The target is a NUDIX domain-containing protein from Dickeya, possibly just one domain of it. The site is mostly strands and loops, with a little helix, and the binder is a nanobody. All structures and binding effects here are computed, not measured.

Target: MKSTTRAIRFVLPPNTIRNMTNGIFLPPLISCCIPLIRRDIVIRCACLVHYLNNQLLVVKPRNKNVWYLPGGKIDDGENIRSALIRELQEELNIQLREEDITYLRSVIGPSHDYFDDTLLHCFTTTAASLDIQPNNEIEQARYIAYGDVEVAPLVSAFIR

Starting nanobody: EVQLVESGGGTVQPGGSLRLSCEVSGTGLHIIIMGWDRQAPGKQRELVATIRISGITKYADSVKGRFAISRDKDKNTVYLEMNNLKPEDTAVYYCDVQYFDEEDIEEYRSWGQGTQVTVSS

Predicted complex (target, then binder):
């Protein structure tokens, strides 16, 4: 019996691996017991780009003075779309399925909080509006125009 | 599918110079980091230098000040200028790229077949 699943069609070439780690969060115990693997690592994030009335949705974490796109770091081994869906639920109590999000583009640049650059995989949603209820570490969520608030370095490229 | 073609290897005397190049091609390919690894006989593969699409470079301590990495923004081509070569630089050098494939929404790391650099004393 032949399977035609997508997993079969994505067999990797011999000189290719999937990049499944940020590299910054190697557990201390693993670092002690395994020879250091020197790699050029960026901080991998999945983020939402969502507009309402031509204004961009951003969030302000508690104890921070700048605003970010909703989203966050992709956990080691985590699928990019799953990371975004998880972060949106955790931050804003938004329930989206993978079919509700569409890849927009990826950008790389300076991080506000880290020494290494940040790689943002950015997605849109087909939802016309979102029922946003900030949770835990998010102080506020807002729709903004250019200049309304100070944003993290990569966010300014998305303000209309 | 990504294709990587390295060139520029060869044999030089100590103190000599070589320039490696790597042309990267593929459809739906978004390059994030380009770079060079090397593997000497009997040794593990090690990072030599990287350049991010943003322009930020990183070097192994053993090559700082002697090697320079650069890229051609109009082509997906990365270069490694190797100066003041030493016998310990003898290795197979691999072009190594990290990229995003928009078709399956995944990040990958791929490398070439390698080019030999030999520094004979």
């Amino acid at each position: 019996m032949k399977s035609t699943t997508r997993a079969i069609r994505f067999v990797l070439p011999p000189n290719t691996i999937r990049n499944m780690t940020n590299g910054i969060f190697l557990p201390p115990l693993i670092s002690c017991c395994i020879p250091l693997i020197r790699r050029d690592i960026v901080i991998r994030c999945a983020c939402l780009v969502h507009y309402l009335n031509n204004q961009l949705l951003v969030v302000k974490p508690r104890n921070k003075n700048v605003w970010y796109l909703p989203g966050g770091k992709i956990d080691d081994g985590e699928n990019i779309r799953s990371a975004l869906i998880r972060e949106l639920q955790e931050e804003l109590n938004i329930q989206l399925r993978e079919e509700d999000i569409t890849y927009l583009r990826s950008v790389i640049g300076p991080s506000h909080d880290y020494f290494d650059d940040t790689l943002l995989h950015c997605f849109t949603t087909t939802a016309a509006s979102l029922d946003i209820q900030p949770n835990n570490e998010i102080e506020q969520a807002r729709y903004i125009a250019y200049g309304d608030v100070e944003v993290a370095p990569l966010v300014s490229a998305f303000i209309r | 599918e990504v294709q990587l073609v390295e060139s520029g290897g060869g044999t030089v005397q100590p103190g000599g110079s070589l320039r490696l190049s790597c042309e990267v091609s593929g459809t739906g390919l978004h390059i994030i980091i380009m770079g060079w690894d090397r593997q000497a006989p009997g040794k593990q593969r090690e990072l030599v230098a990287t350049i991010r699409i943003s322009g930020i470079t990183k070097y192994a301590d053993s090559v700082k000040g002697r090697f320079a990495i650069s890229r051609d923004k109009d082509k997906n081509t990365v270069y490694l200028e190797m100066n003041n070569l030493k016998p310990e630089d003898t290795a197979v050098y691999y072009c190594d790229v990290q990229y995003f494939d928009e078709e399956d929404i995944e990040e990958y790391r791929s490398w070439g077949q390698g080019t030999q650099v030999t520094v004979s004393s």

Numbering is sequential along each chain, not by an antibody scheme.

## Candidate 1: E107Q

Put simply, E107Q is predicted to make this binder stick less tightly. In CDR3, E107 forms a salt bridge with target R44 and side-chain hydrogen bonds with target N19 and H121. Glutamine keeps a backbone pairing with N19 but loses those interactions, suggesting that the right shape is not enough without the charge.

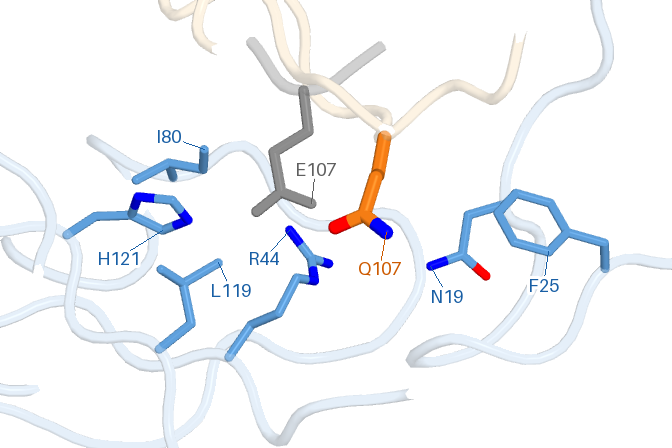
E107Q near target N19, R44 and H121, with the old side chain gray, the new one orange and target residues blue. Only one of the repeated predictions is pictured each time, with dashes for its possible hydrogen bonds; the text follows the consensus of the predictions, so the two can differ.

## Candidate 2: E107W

Think of E107W as a predicted downgrade. Tryptophan reaches hydrophobic target residues V42 and L119, but that apparently fails to repay the lost R44 salt bridge and side-chain hydrogen bonds.

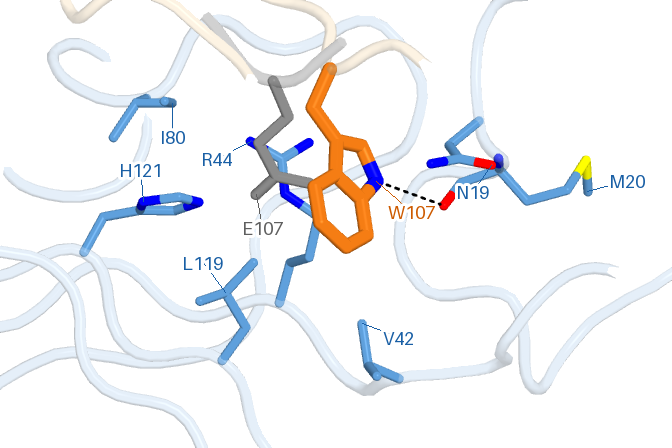
E107W beside target V42, R44 and L119.

## Candidate 3: E107R

Predicted affinity drops sharply after E107R, and the binder can no longer be placed reliably. A positive charge facing target R44 would plausibly turn attraction into repulsion.

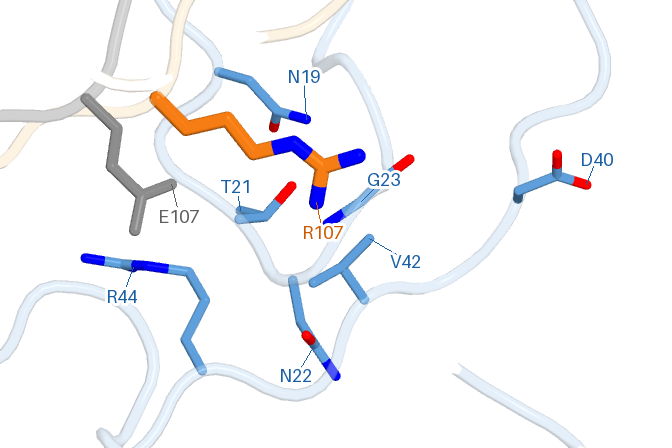
E107R with target N19, D40 and R44.

## Candidate 4: T50E

The T50E form is modelled on a par with the current lead, still the starting design. In CDR2, threonine only grazes target D40. Glutamate gains a salt bridge with target R39 but sits near the like charge of D40, while binder R52 loses its bridge to target D116. These changes may cancel, and T50 stays.

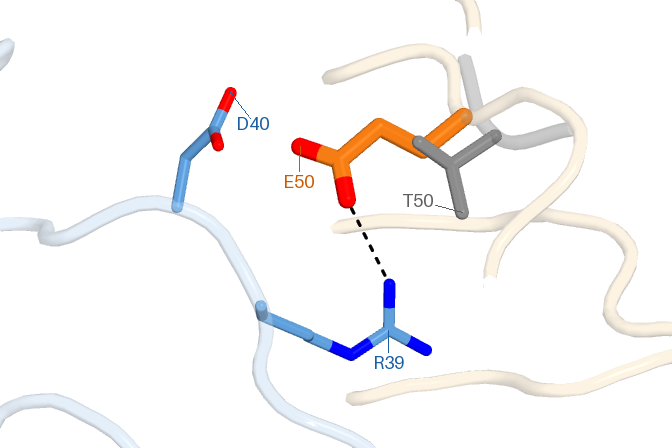
T50E next to target R39 and D40.

## Candidate 5: F100D

F100D is expected to impair binding severely. This CDR3 phenylalanine rests against target I80, Y103 and H121, and with aspartate no dependable complex emerges. A small, charged group is probably a poor substitute for a ring in this largely hydrophobic spot.

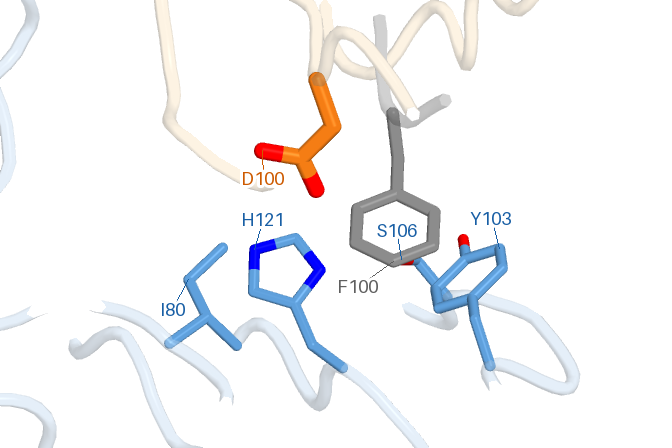
F100D among target I80, Y103 and H121.

## Candidate 6: S110E

Put simply, S110E makes the predicted grip far weaker. Serine, late in CDR3, hydrogen-bonds to target T16, between binder R109 and W111, which both pair with the target's backbone. The variant's placement is uncertain, but glutamate may be too long or too charged for such close quarters.

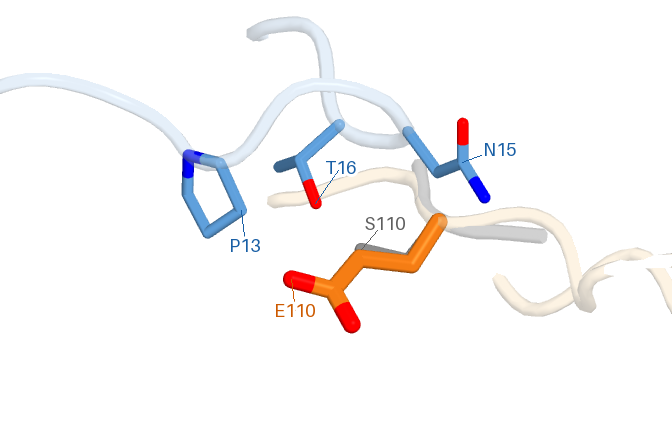
S110E laid onto the earlier design's pose, near target P13, N15 and T16.

## Candidate 7: R52W and Y99V

Think of R52W with Y99V as a step down in predicted binding. In CDR2, R52 forms salt bridges with target D40, D116 and D117, whereas tryptophan merely leans on D40. In CDR3, valine gives up tyrosine's faint contact with target T16. Losing the arginine's pairing with this acidic patch is the likelier cause, though this candidate cannot separate the swaps.

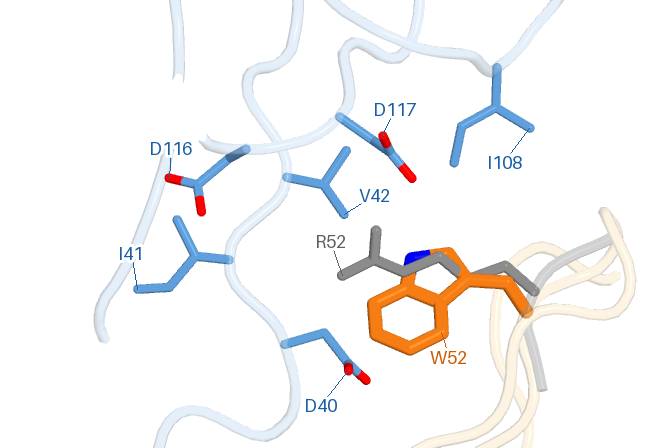
R52W facing target D40, D116 and D117.

## Candidate 8: I31Y

Predicted affinity improves after I31Y, making this the current lead. Neither side chain at this CDR1 position touches the target steadily, so the contacts do not explain the gain. Binder K58 picks up a salt bridge with target D40, but that also appears in candidates 1 and 4 without an improvement.

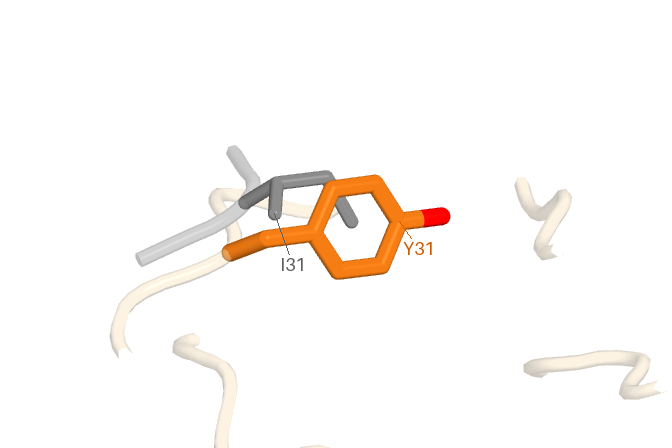
I31Y, with no target residue close enough to draw.

## Candidate 9: I53A and I105L

The form with I53A and I105L performs better than the current lead in the model, and replaces it. In CDR2, alanine still touches target I108 and adds a backbone hydrogen bond to target D117. In CDR3, leucine keeps target Y103 but lets go of R6, R81 and F123.

The whole binder also shifts. Its H30 meets target S106 and its I32 meets target I41 and V42, while its I33 and T50 leave target D40. The new seating may be the benefit, but neither swap can take the credit alone.

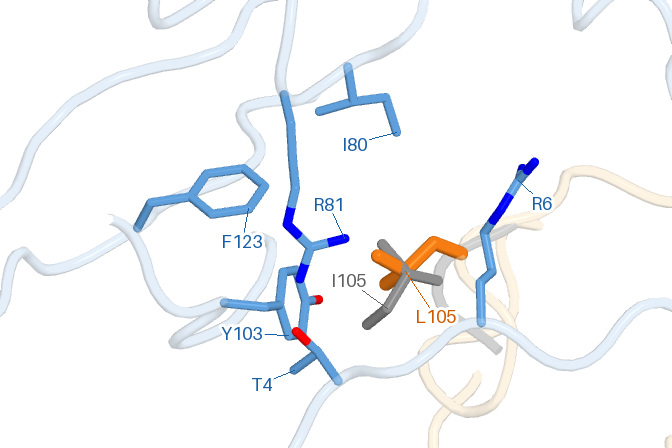
I105L near target R6, R81, Y103 and F123.

## Candidate 10: Y31M and R109Q

Y31M with R109Q probably makes no difference to modelled binding, and neither is kept. Methionine, like tyrosine, only brushes target I108. Glutamine preserves arginine's hydrogen bonds to the backbone of target I17 and L36 and removes a like charge near target R38. Position 109 seems to work largely through contacts that need no charge.

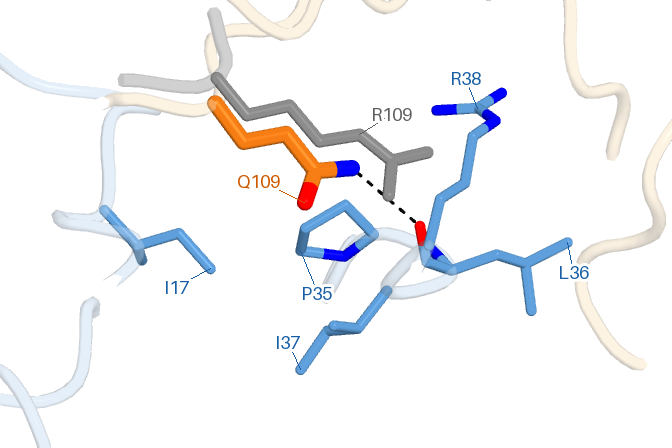
R109Q alongside target I17, P35, L36 and R38.

## Candidate 11: H30V

Put simply, H30V is predicted to make this binder stick more tightly, and it becomes the current lead. In CDR1, histidine touches target S106, while valine reaches I108 as well. A compact hydrophobic side chain plausibly suits that isoleucine better than a polar ring does. Binder E102 also gains hydrogen bonds to target Y103 and the backbone of S106, which may contribute.

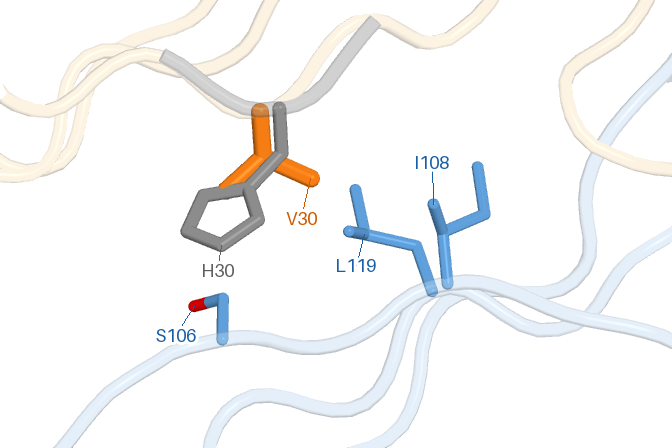
H30V by target S106, I108 and L119.

## Candidate 12: Y108K

Think of Y108K as neutral for predicted binding, so tyrosine stays. Its ring, in CDR3, lies across target R9, L12, T16 and R18, and lysine retains only T16 and R18. Binder D101 loses a salt bridge with target R9 while binder D96 gains one with target R38, perhaps helping to even things out.

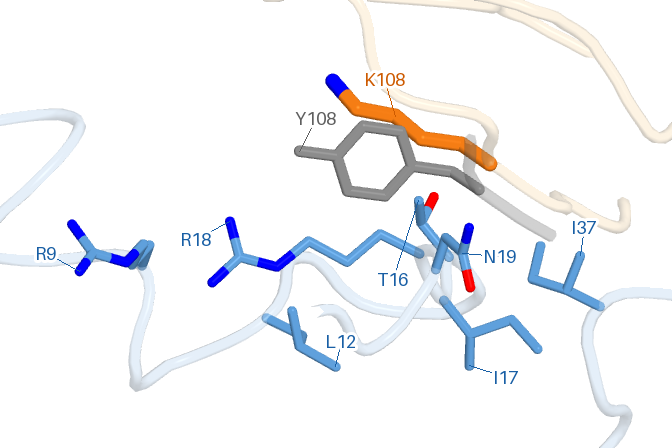
Y108K with target R9, L12, T16 and R18.

## Candidate 13: E106W

Computed affinity is essentially unchanged after E106W, which is not kept. This CDR3 glutamate makes only glancing contact with target I8 and R18. Tryptophan settles against target R18, N19 and N22, but binder W111 loses target I34. Covering more of this polar surface seems to bring no net benefit.

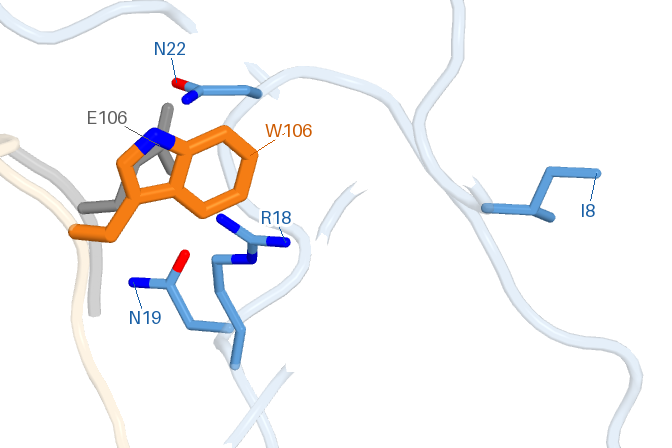
E106W near target R18, N19 and N22.

## Candidate 14: I56V and D104E

The form with I56V and D104E is predicted to match the current lead, which stands. Both swaps are conservative: valine in CDR2 still touches target F115, and glutamate in CDR3 keeps the salt bridge with target R9. Chemical character seems to matter more here than exact length.

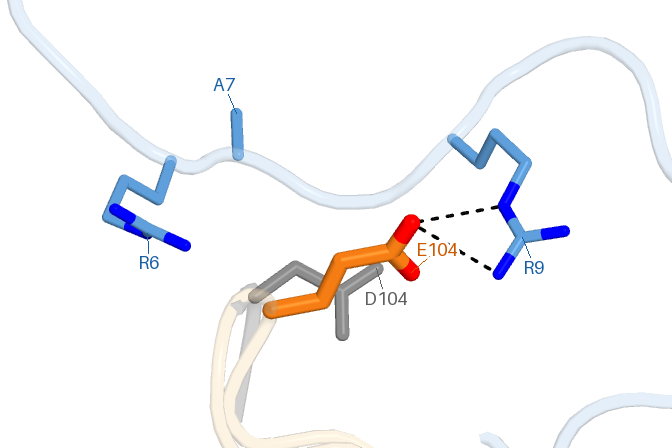
D104E beside target R6, A7 and R9.

## Candidate 15: Y99V

Y99V alone is expected to leave binding much as it is, and is not adopted. Only a marginal contact with target T16 disappears. That points to R52W as the trouble in candidate 7, although the lead has changed since then.

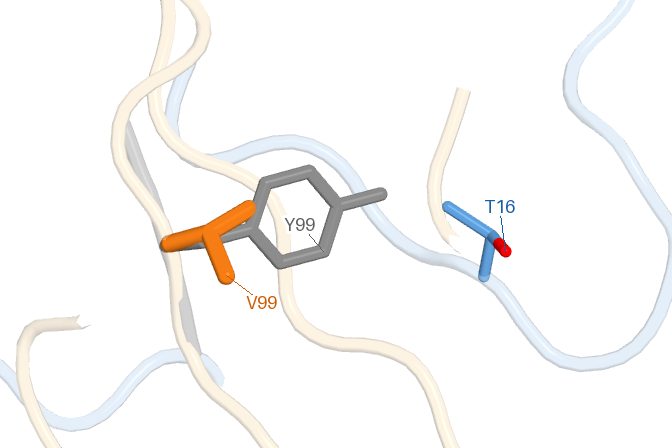
Y99V near target T16.

## Candidate 16: A53M

Put simply, A53M leaves the predicted grip about the same, so alanine remains. Methionine also touches target I108 and keeps the backbone hydrogen bond to target D117. A small side chain therefore does not seem essential here.

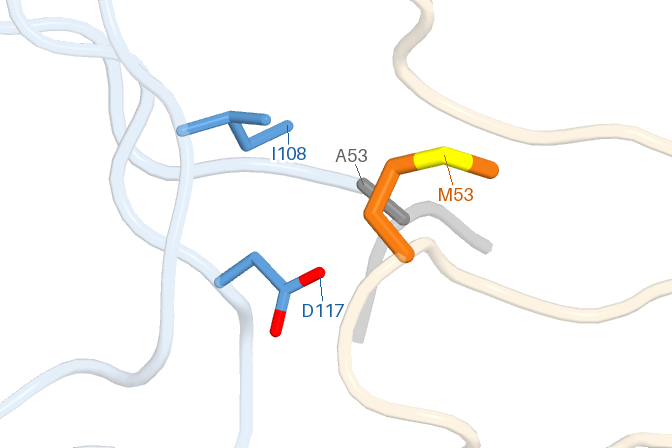
A53M with target I108 and D117.

## Candidate 17: E107W

Think of E107W, now on the updated lead, as a predicted downgrade again. Tryptophan gains target V42 but forfeits the salt bridge with target R44 and the side-chain hydrogen bond to target N19. The preference for glutamate appears to survive the shift in pose.

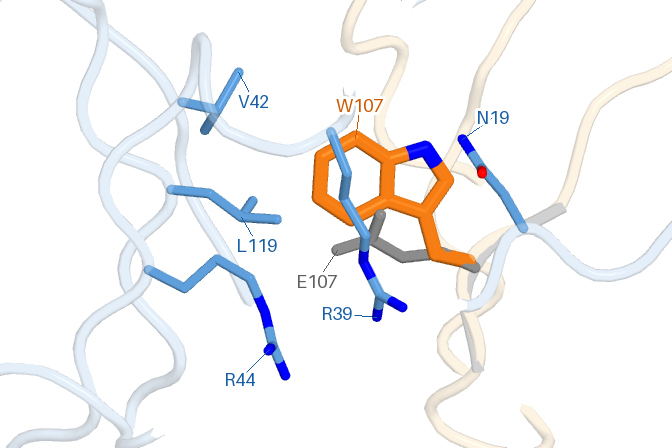
E107W among target N19, V42 and R44.

## What this target wants

The best design is candidate 11, carrying H30V, I31Y, I53A and I105L. It is predicted to bind far better than the start, with a confidently modelled interface.

Final nanobody: EVQLVESGGGTVQPGGSLRLSCEVSGTGLVYIIMGWDRQAPGKQRELVATIRASGITKYADSVKGRFAISRDKDKNTVYLEMNNLKPEDTAVYYCDVQYFDEEDLEEYRSWGQGTQVTVSS

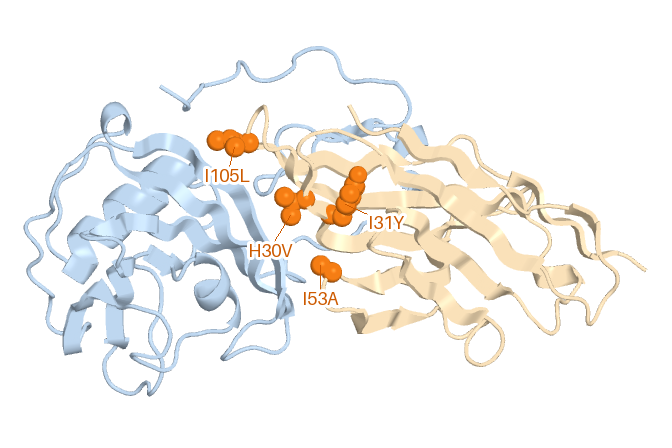
The final complex, with the target pale blue, the binder pale orange and side chains that differ from the start as orange spheres.

The predictions favor a CDR3 with glutamate at 107 facing target R44 and N19, phenylalanine at 100 against target I80 and H121, and a small serine at 110 by target T16. Backbone pairing from binder 107, 109 and 111 to target N19, I17 and N15 runs alongside. Acidic binder residues 101, 103 and 104 meet target R6 and R9, though their charge is never removed to test its worth.

In CDR1 and CDR2, the predictions favor a compact hydrophobic residue at 30 against target I108 and, less certainly, arginine at 52 by target D116. Tyrosine at 31 helps for unclear reasons, and A53 and L105 earn their place as a pair. Binder positions 50, 53, 56, 99, 104, 106, 108 and 109 tolerate the alternatives tried in the neutral candidates.

The swaps to avoid, by these predictions, remove or reverse the charge at 107, put an acid at 100 or 110, or, probably, trade R52 for an aromatic ring.